Q: The target is HTH deoR-type domain-containing protein, and the binder is a 66-residue minibinder. These are the sequences.

Target: MEGDERRKKIIEILHGRKMPVSGTELAAELGVSRQVIVQDIALLRATDKNILSTNKGYIFFDGAQEENRKKRTYKVKHKDEEILDELFAIVDMGGKIRDVVVEHGIYGQISADLIINCRADAEAFVKKVEKYKTKPLNNLTHGIHFHTVEADSEEALNRIGEELERKGYLIR

Starting binder: PPPTVTLREFKRRFYAEFGPEAELVEDQFDELERRLGGPDARLTREEYEDLWSIFEFLLPAALSSA

Computed backbone of the complex, before any changes:
Amino acid sequence: MEGDERRKKIIEILHGRKMPVSGTELAAELGVSRQVIVQDIALLRATDKNILSTNKGYIFFDGAQEENRKKRTYKVKHKDEEILDELFAIVDMGGKIRDVVVEHGIYGQISADLIINCRADAEAFVKKVEKYKTKPLNNLTHGIHFHTVEADSEEALNRIGEELERKGYLIR
Amino acid sequence: PPPTVTLREFKRRFYAEFGPEAELVEDQFDELERRLGGPDARLTREEYEDLWSIFEFLLPAALSSA
Repeated sequence: MEGDERRKKIIEILHGRKMPVSGTELAAELGVSRQVIVQDIALLRATDKNILSTNKGYIFFDGAQEENRKKRTYKVKHKDEEILDELFAIVDMGGKIRDVVVEHGIYGQISADLIINCRADAEAFVKKVEKYKTKPLNNLTHGIHFHTVEADSEEALNRIGEELERKGYLIR
Repeated sequence: PPPTVTLREFKRRFYAEFGPEAELVEDQFDELERRLGGPDARLTREEYEDLWSIFEFLLPAALSSA
């Protein structure tokens, strides 16, 4: 089996399992030595494949699973023209936005999924917001809304909150 | 002053403005209808304007995840 094909199969095996797979187990399944598996894992990590080593084996994380993600909801207030700066503050600190919630005093919370993983996503979203606006210079619900944000750690979520607060966007 | 339009008419106008893409916020319309006790609930002018601003903002958000 060619090395590139073997490494692809390693990803397929790790991705298909919901538990750690040992190097010995991978070696047996693929008909190679354990040393070859260790070398393959090193090469996969060098190409930004998210493989975690544990005392029970290897785990692949492709970003679709939520096992290591931390989540926090931020209440924010800003002008309509500041929305892109707000979204950049979040994604630049490693945050990934998953929703938007608008609260009305009479109607309660009204929400939608909102997937923003990077600056390009934020720019595309704001461009669509401007395209769909039927009224110029309108403050959405007095500028207050919520975002649920995922990040790799509580420390990242703390930094996001601090940056939003520093910019004057975070409220209570 | 009395309410200007029903929620049914608000939704009809929203669909007229944004076309079939408005279906992406249908769940939000359904929930609002349930909270207000049905589609014949009447909206004041201020409520209409607030809801319109909300829904026209949520539509691009829904498009981002579609």

Every structure and every outcome discussed here is computed; no binding has been measured. The starting binder is the first reference, and a mutation joins the reference only if the design is predicted to improve. I need a binder at least as good as the reference. Does the P60->A variant clear that bar?

A: No, it is predicted to fall short, by a plain margin, so P60 stays. In the reference, binder P60 on helix 3 packs against target F125, K128, V129 and Y132. A60 keeps only K128 and V129, and binder L59 also loses Y132. The smaller side chain probably covers too little of this greasy patch.

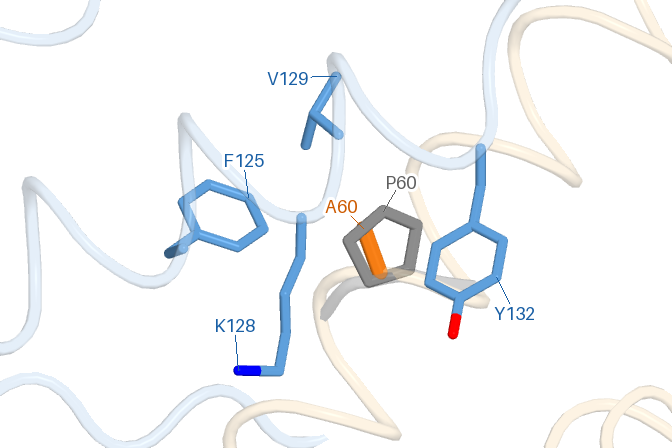
Close-up of P60->A, with the old side chain in gray, the new one in orange and target F125, K128, V129 and Y132 in blue. Throughout, dashed lines are the polar contacts of just the one model drawn; the text follows the consensus of the predictions, so the two can differ.

Q: Evaluate how Q28->M, R35->K and E47->S together affect the binder compared with the reference.

A: The triple probably underperforms the reference by a wide margin, and none of it is kept. Binder Q28 packs on target I110 and H-bonds to the backbone of S111, R35 H-bonds to the backbone of Y107 and Q109, and E47 H-bonds to Y107. All three mutations alter polar side chains, which may be the problem, but the variant has no reliable modelled pose, so the blame can't be divided.

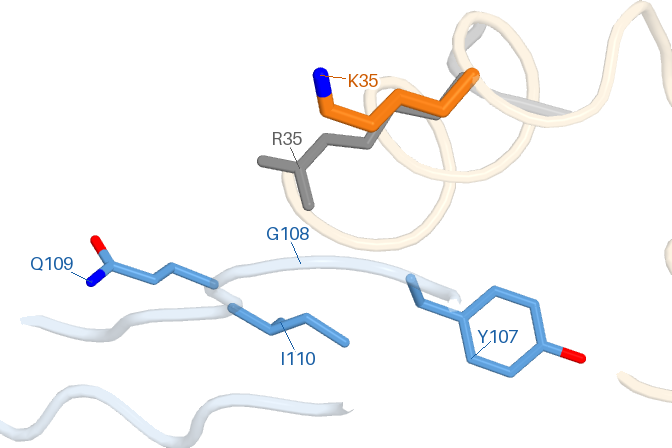
Close-up of R35->K, laid onto the earlier design's pose, with target Y107, G108, Q109 and I110.

Q: Is binding to the target enhanced by the E17->Q, E56->Y, L58->E variant?

A: No, it is predicted to be greatly diminished, and the reference stands. Binder E17 packs on target T134. E56 packs on K133 and H-bonds to T134, both side chain and backbone. L58 packs on I110, S111 and A112. The model settles on no trustworthy placement for the new side chains. A charge at position 58, where a greasy leucine sat, is a likely contributor, though the round doesn't isolate it.

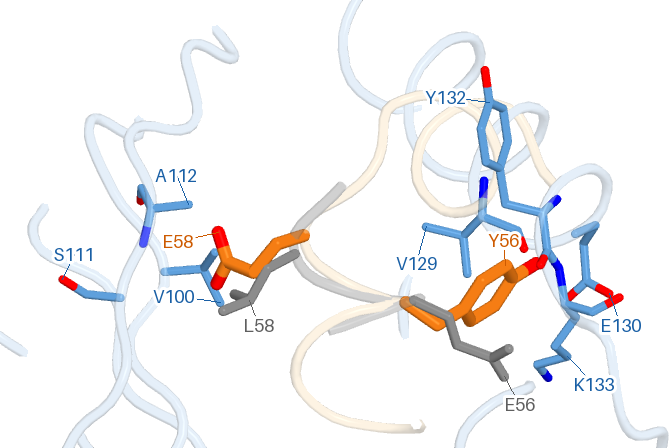
Close-up of E56->Y and L58->E, laid onto the earlier design's pose, with target V100, S111, A112, V129, E130, Y132 and K133.

Q: Does I54->A give a binder at least as good as the reference?

A: No, it is predicted to fall plainly short, and I54 is retained. Binder I54, on helix 3, packs on target V102, H104, I110, L140 and T141. A54 has only a marginal contact with V102. L58 picks up V102, but P60 loses Y132. The likely reason is size: alanine leaves much of the pocket unfilled.

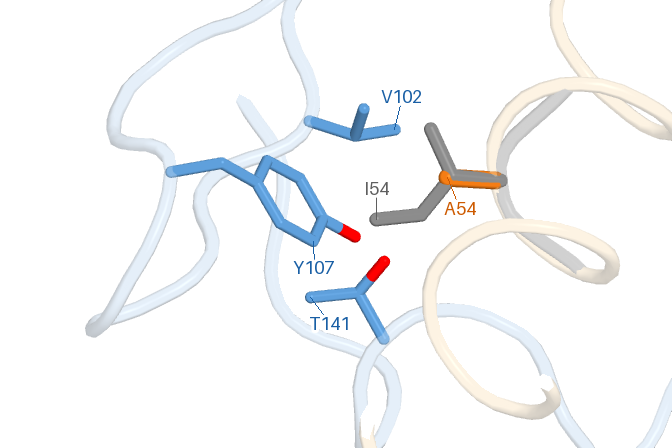
Close-up of I54->A, with the old binder laid onto the new pose and target V102, Y107 and T141.

Q: How does the R35->P, L58->H, L63->F combination compare with the reference?

A: It probably underperforms the reference by a wide margin, so nothing carries forward. R35 gives up its H-bonds to the backbone of target Y107 and Q109, since proline has no side-chain group to make them. L58 had packed on I110, S111 and A112, and L63 on K128 and Y132. With no dependable pose for the variant, the separate effects remain unknown.

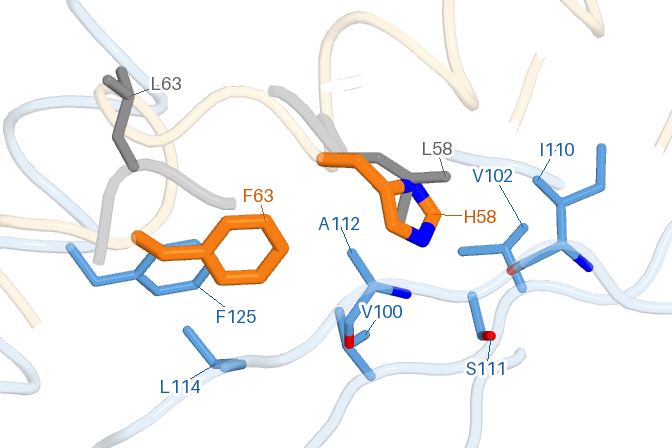
Close-up of L58->H and L63->F, laid onto the earlier design's pose, with target V100, V102, I110, S111, A112, L114 and F125.

Q: Is binding enhanced by F18->L, R35->Y and S53->A together?

A: No, the prediction is a large loss, and the reference is unchanged. Here there is a pose to read. Binder L18 still packs on target Y132 and T134, as F18 did, and position 53 stays at the fringe near L140 either way. Y35 changes most: it H-bonds to the backbone of I106 and packs on I106 and Y107, replacing arginine's H-bonds to the backbone of Y107 and Q109. That swap may matter, but the three mutations were not separated.

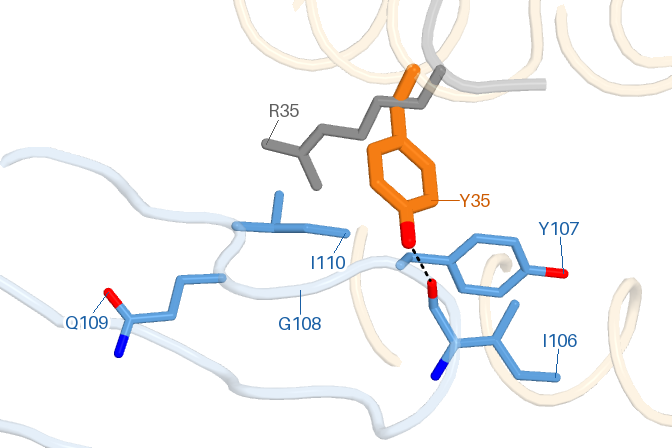
Close-up of R35->Y, with target I106, Y107, G108, Q109 and I110.

Q: Does the D50->E variant at least equal the reference?

A: No, it is predicted to fall far short, so D50 stays. Binder D50 packs on target H104 and H-bonds to it. E50 has the same charge but a longer side chain, and it leaves H104 to H-bond with Y107 and pack on Y107 and P136. The whole pose shifts: F18 and E21 lose their contacts with Y132, and Q28 no longer packs on I110. The extra length is the probable cause.

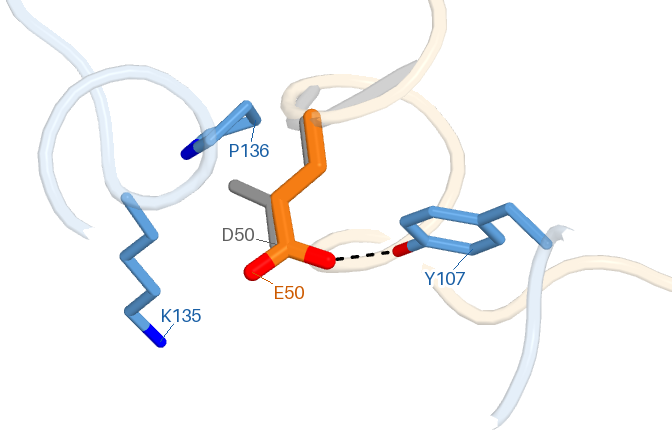
Close-up of D50->E, with the old binder laid onto the new pose and target Y107, K135 and P136.

Q: Evaluate E17->D, L51->I and F55->Y as a set against the reference.

A: The set probably underperforms the reference by a wide margin, and all three are dropped. Binder E17 packs on target T134 and L51 on Y107, while F55 only brushes I110. The changes look mild on paper, yet the variant's predicted pose can't be relied on. The contacts therefore don't explain the result, and no single mutation can be blamed.

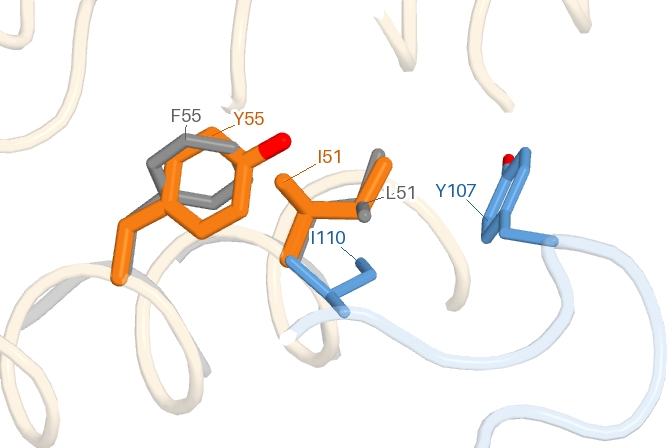
Close-up of L51->I and F55->Y, laid onto the earlier design's pose, with target Y107 and I110.

Q: Is binding to the target enhanced by E47->H, L58->F and L63->A?

A: No, it is predicted to be much diminished, and the reference holds. E47 had H-bonded to target Y107, L58 had packed on I110, S111 and A112, and L63 on K128 and Y132. The new interface can't be modelled with confidence. Both greasy positions change size, one up and one down, which may disturb the packing, but the round leaves their shares open.

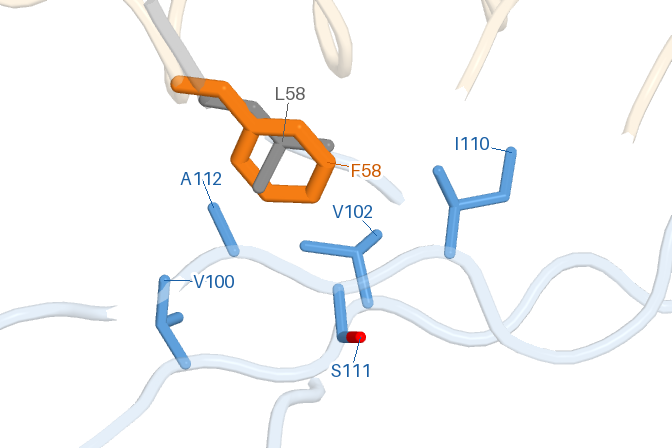
Close-up of L58->F, laid onto the earlier design's pose, with target V100, V102, I110, S111 and A112.

Q: Does the variant with D50->T, E56->W and F57->M clear the bar set by the reference?

A: No, it is predicted to miss by a wide margin, and none of the three is adopted. D50 and E56 supply polar contacts, to target H104 and T134 respectively. F57 is buried among I83, V100, V102, F125, V129 and L140. The mutations remove two acidic groups and an aromatic ring, a plausible source of trouble, but without a firm pose the costs can't be assigned.

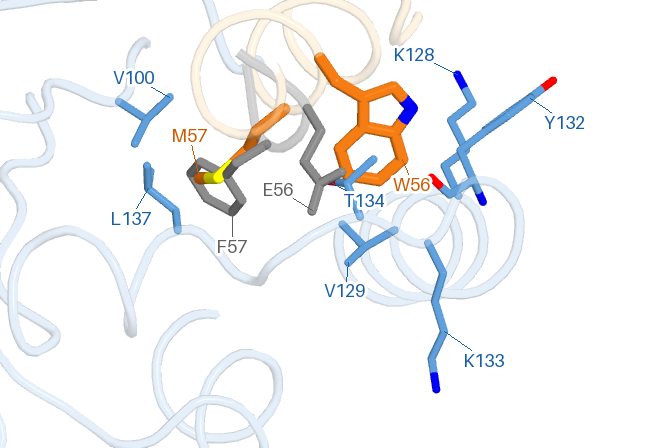
Close-up of E56->W and F57->M, with target V100, K128, V129, Y132, K133, T134 and L137.

Q: How does E56->I on its own affect the binder compared with the reference?

A: It probably underperforms the reference by a wide margin, so E56 stays. Binder E56 packs on target K133 and H-bonds to T134 through both its side chain and backbone. I56 packs on Y132 instead. W52 also loses its H-bond to T134, F57 its contact with I83, and L63 its contact with K128. Isoleucine has neither the charge to suit K133 nor any polar group for T134, which likely explains the drop.

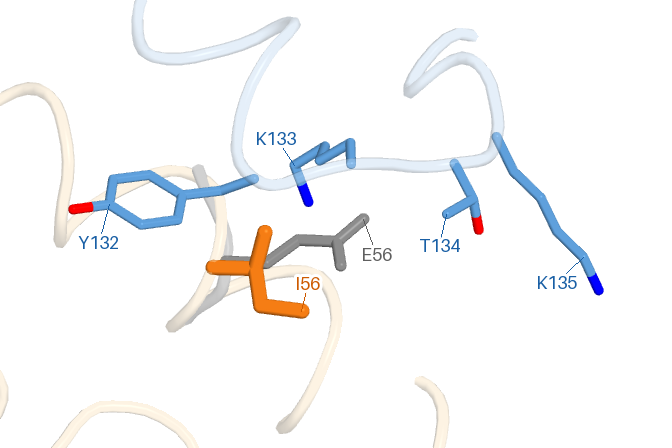
Close-up of E56->I, with target Y132, K133, T134 and K135.

Q: Is binding enhanced by the I54->W variant?

A: No, a large loss is predicted, and I54 remains. W54 keeps target I110 but gives up V102, H104, L140 and T141, packing on P136 and L137 instead, and the binder adopts a different pose. Tryptophan is probably too bulky for the space isoleucine fills.

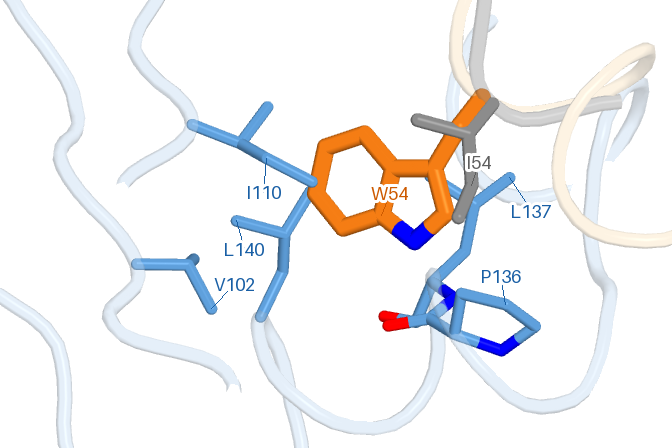
Close-up of I54->W, with the old binder laid onto the new pose and target V102, I110, P136, L137 and L140.

Q: Is the S65->Y variant at least as good as the reference?

A: No, it is predicted to fall far short, and S65 is kept. Binder S65, near the end of helix 3, packs on target D113 and I115. Y65 keeps I115, loses D113 and reaches T54 and I59, while F57 loses I83. More contact at this edge doesn't help in the prediction, perhaps because the large ring disturbs the packing nearby.

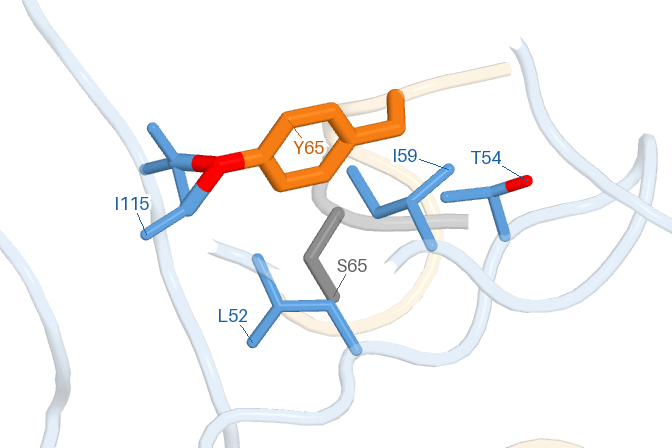
Close-up of S65->Y, with the old binder laid onto the new pose and target L52, T54, I59 and I115.

Q: Evaluate how D27->R, L36->M and S65->A together affect the binder compared with the reference.

A: The triple probably outperforms the reference by a plain margin, so all three mutations are carried forward. R27 comes within marginal reach of target S111 and A112, where D27 had no steady contact. M36 packs on Y107 just as L36 did. A65 keeps D113 but loses I115. Elsewhere, L43 gains packing on Y107 and E47 on I106. The gain belongs to the set, as no mutation was tested alone.

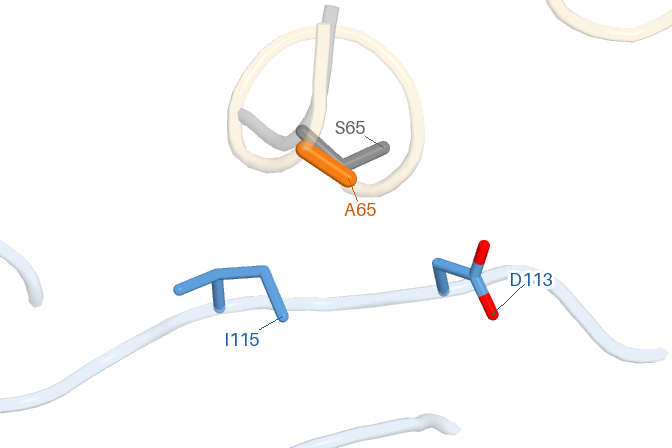
Close-up of S65->A, with target D113 and I115.

Q: Is binding to the target enhanced when S64->Q is added to this new reference?

A: Yes, it is predicted to be plainly enhanced, and Q64 joins the reference. Binder S64 H-bonds to the backbone of target I115. Q64 gives that up, but packs on L114 and F125, H-bonds to K128 and H-bonds to the backbone of D121. The longer polar side chain probably helps by reaching more of the target.

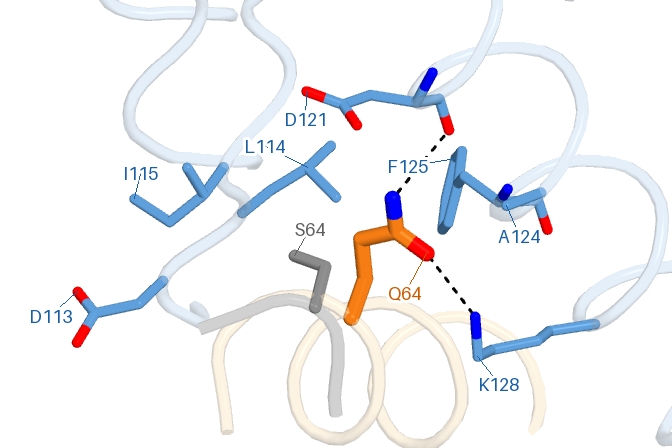
Close-up of S64->Q, with target D113, L114, I115, D121, A124, F125 and K128.

Q: Does adding F10->S, L43->V and F57->Y give a binder at least as good as the reference?

A: Yes, it is predicted to match it, but without a gain the reference stays as it was. Position 10 has no steady target contact before or after, and V43 still packs on target Y107. Y57 keeps F125, V129 and L140, gains V102 and loses I83 and V100. Tyrosine retains the aromatic ring, which may be why the set holds level.

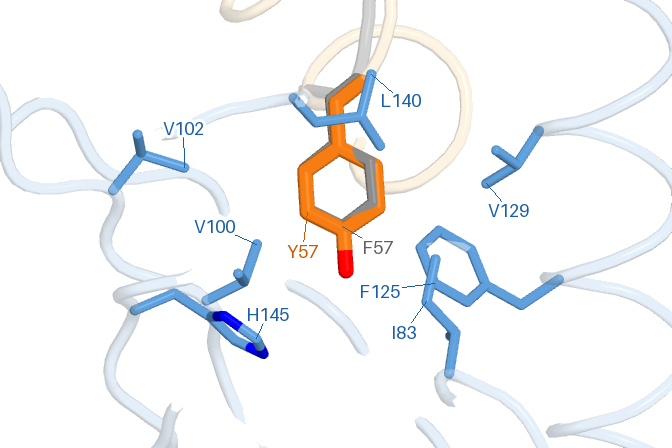
Close-up of F57->Y, with target I83, V100, V102, F125, V129, L140 and H145.

Q: Which design is the overall best, and what is its sequence?

A: It is the reference carrying D27->R, L36->M, S65->A and S64->Q, predicted to be far better than the starting binder.

Best binder: PPPTVTLREFKRRFYAEFGPEAELVERQFDELERRMGGPDARLTREEYEDLWSIFEFLLPAALQAA

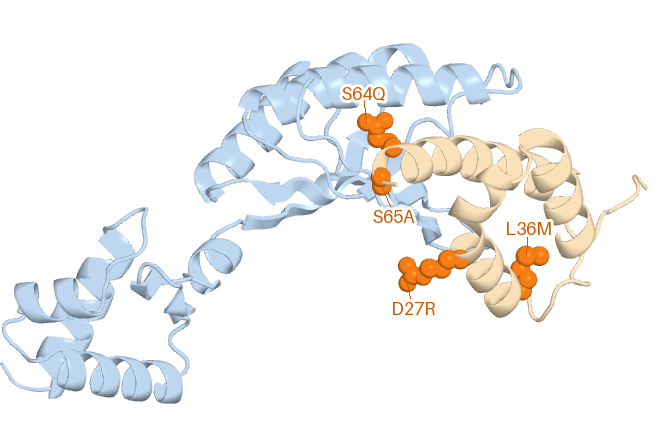
The whole final complex, with the target in pale blue, the binder in pale orange and the side chains that differ from the start as orange spheres.

Q: What does this target want from a binder?

A: The predictions favor a greasy core on helix 3 with polar contacts around it. At 54, isoleucine suits the space by target V102, H104, I110 and L140; alanine is too small and tryptophan too large. At 60, proline is favored over alanine against F125 and Y132. At 57, an aromatic ring looks suitable, since tyrosine sits in a set that held level, while methionine appears only in a failed set. Leucines at 58 and 63 are worth keeping, though their replacements were never tested alone.

Around that core, D50 suits H104, and even glutamate is predicted to be much worse. E56 suits K133 and T134, so a greasy residue there is best avoided. R35 and E47, both near Y107, are also safer kept, with the caution that their replacements came only in groups. At the end of helix 3, glutamine at 64 is favored for its reach to D121 and K128, while 65 should stay small: tyrosine is predicted to hurt, and alanine is accepted within an improved set.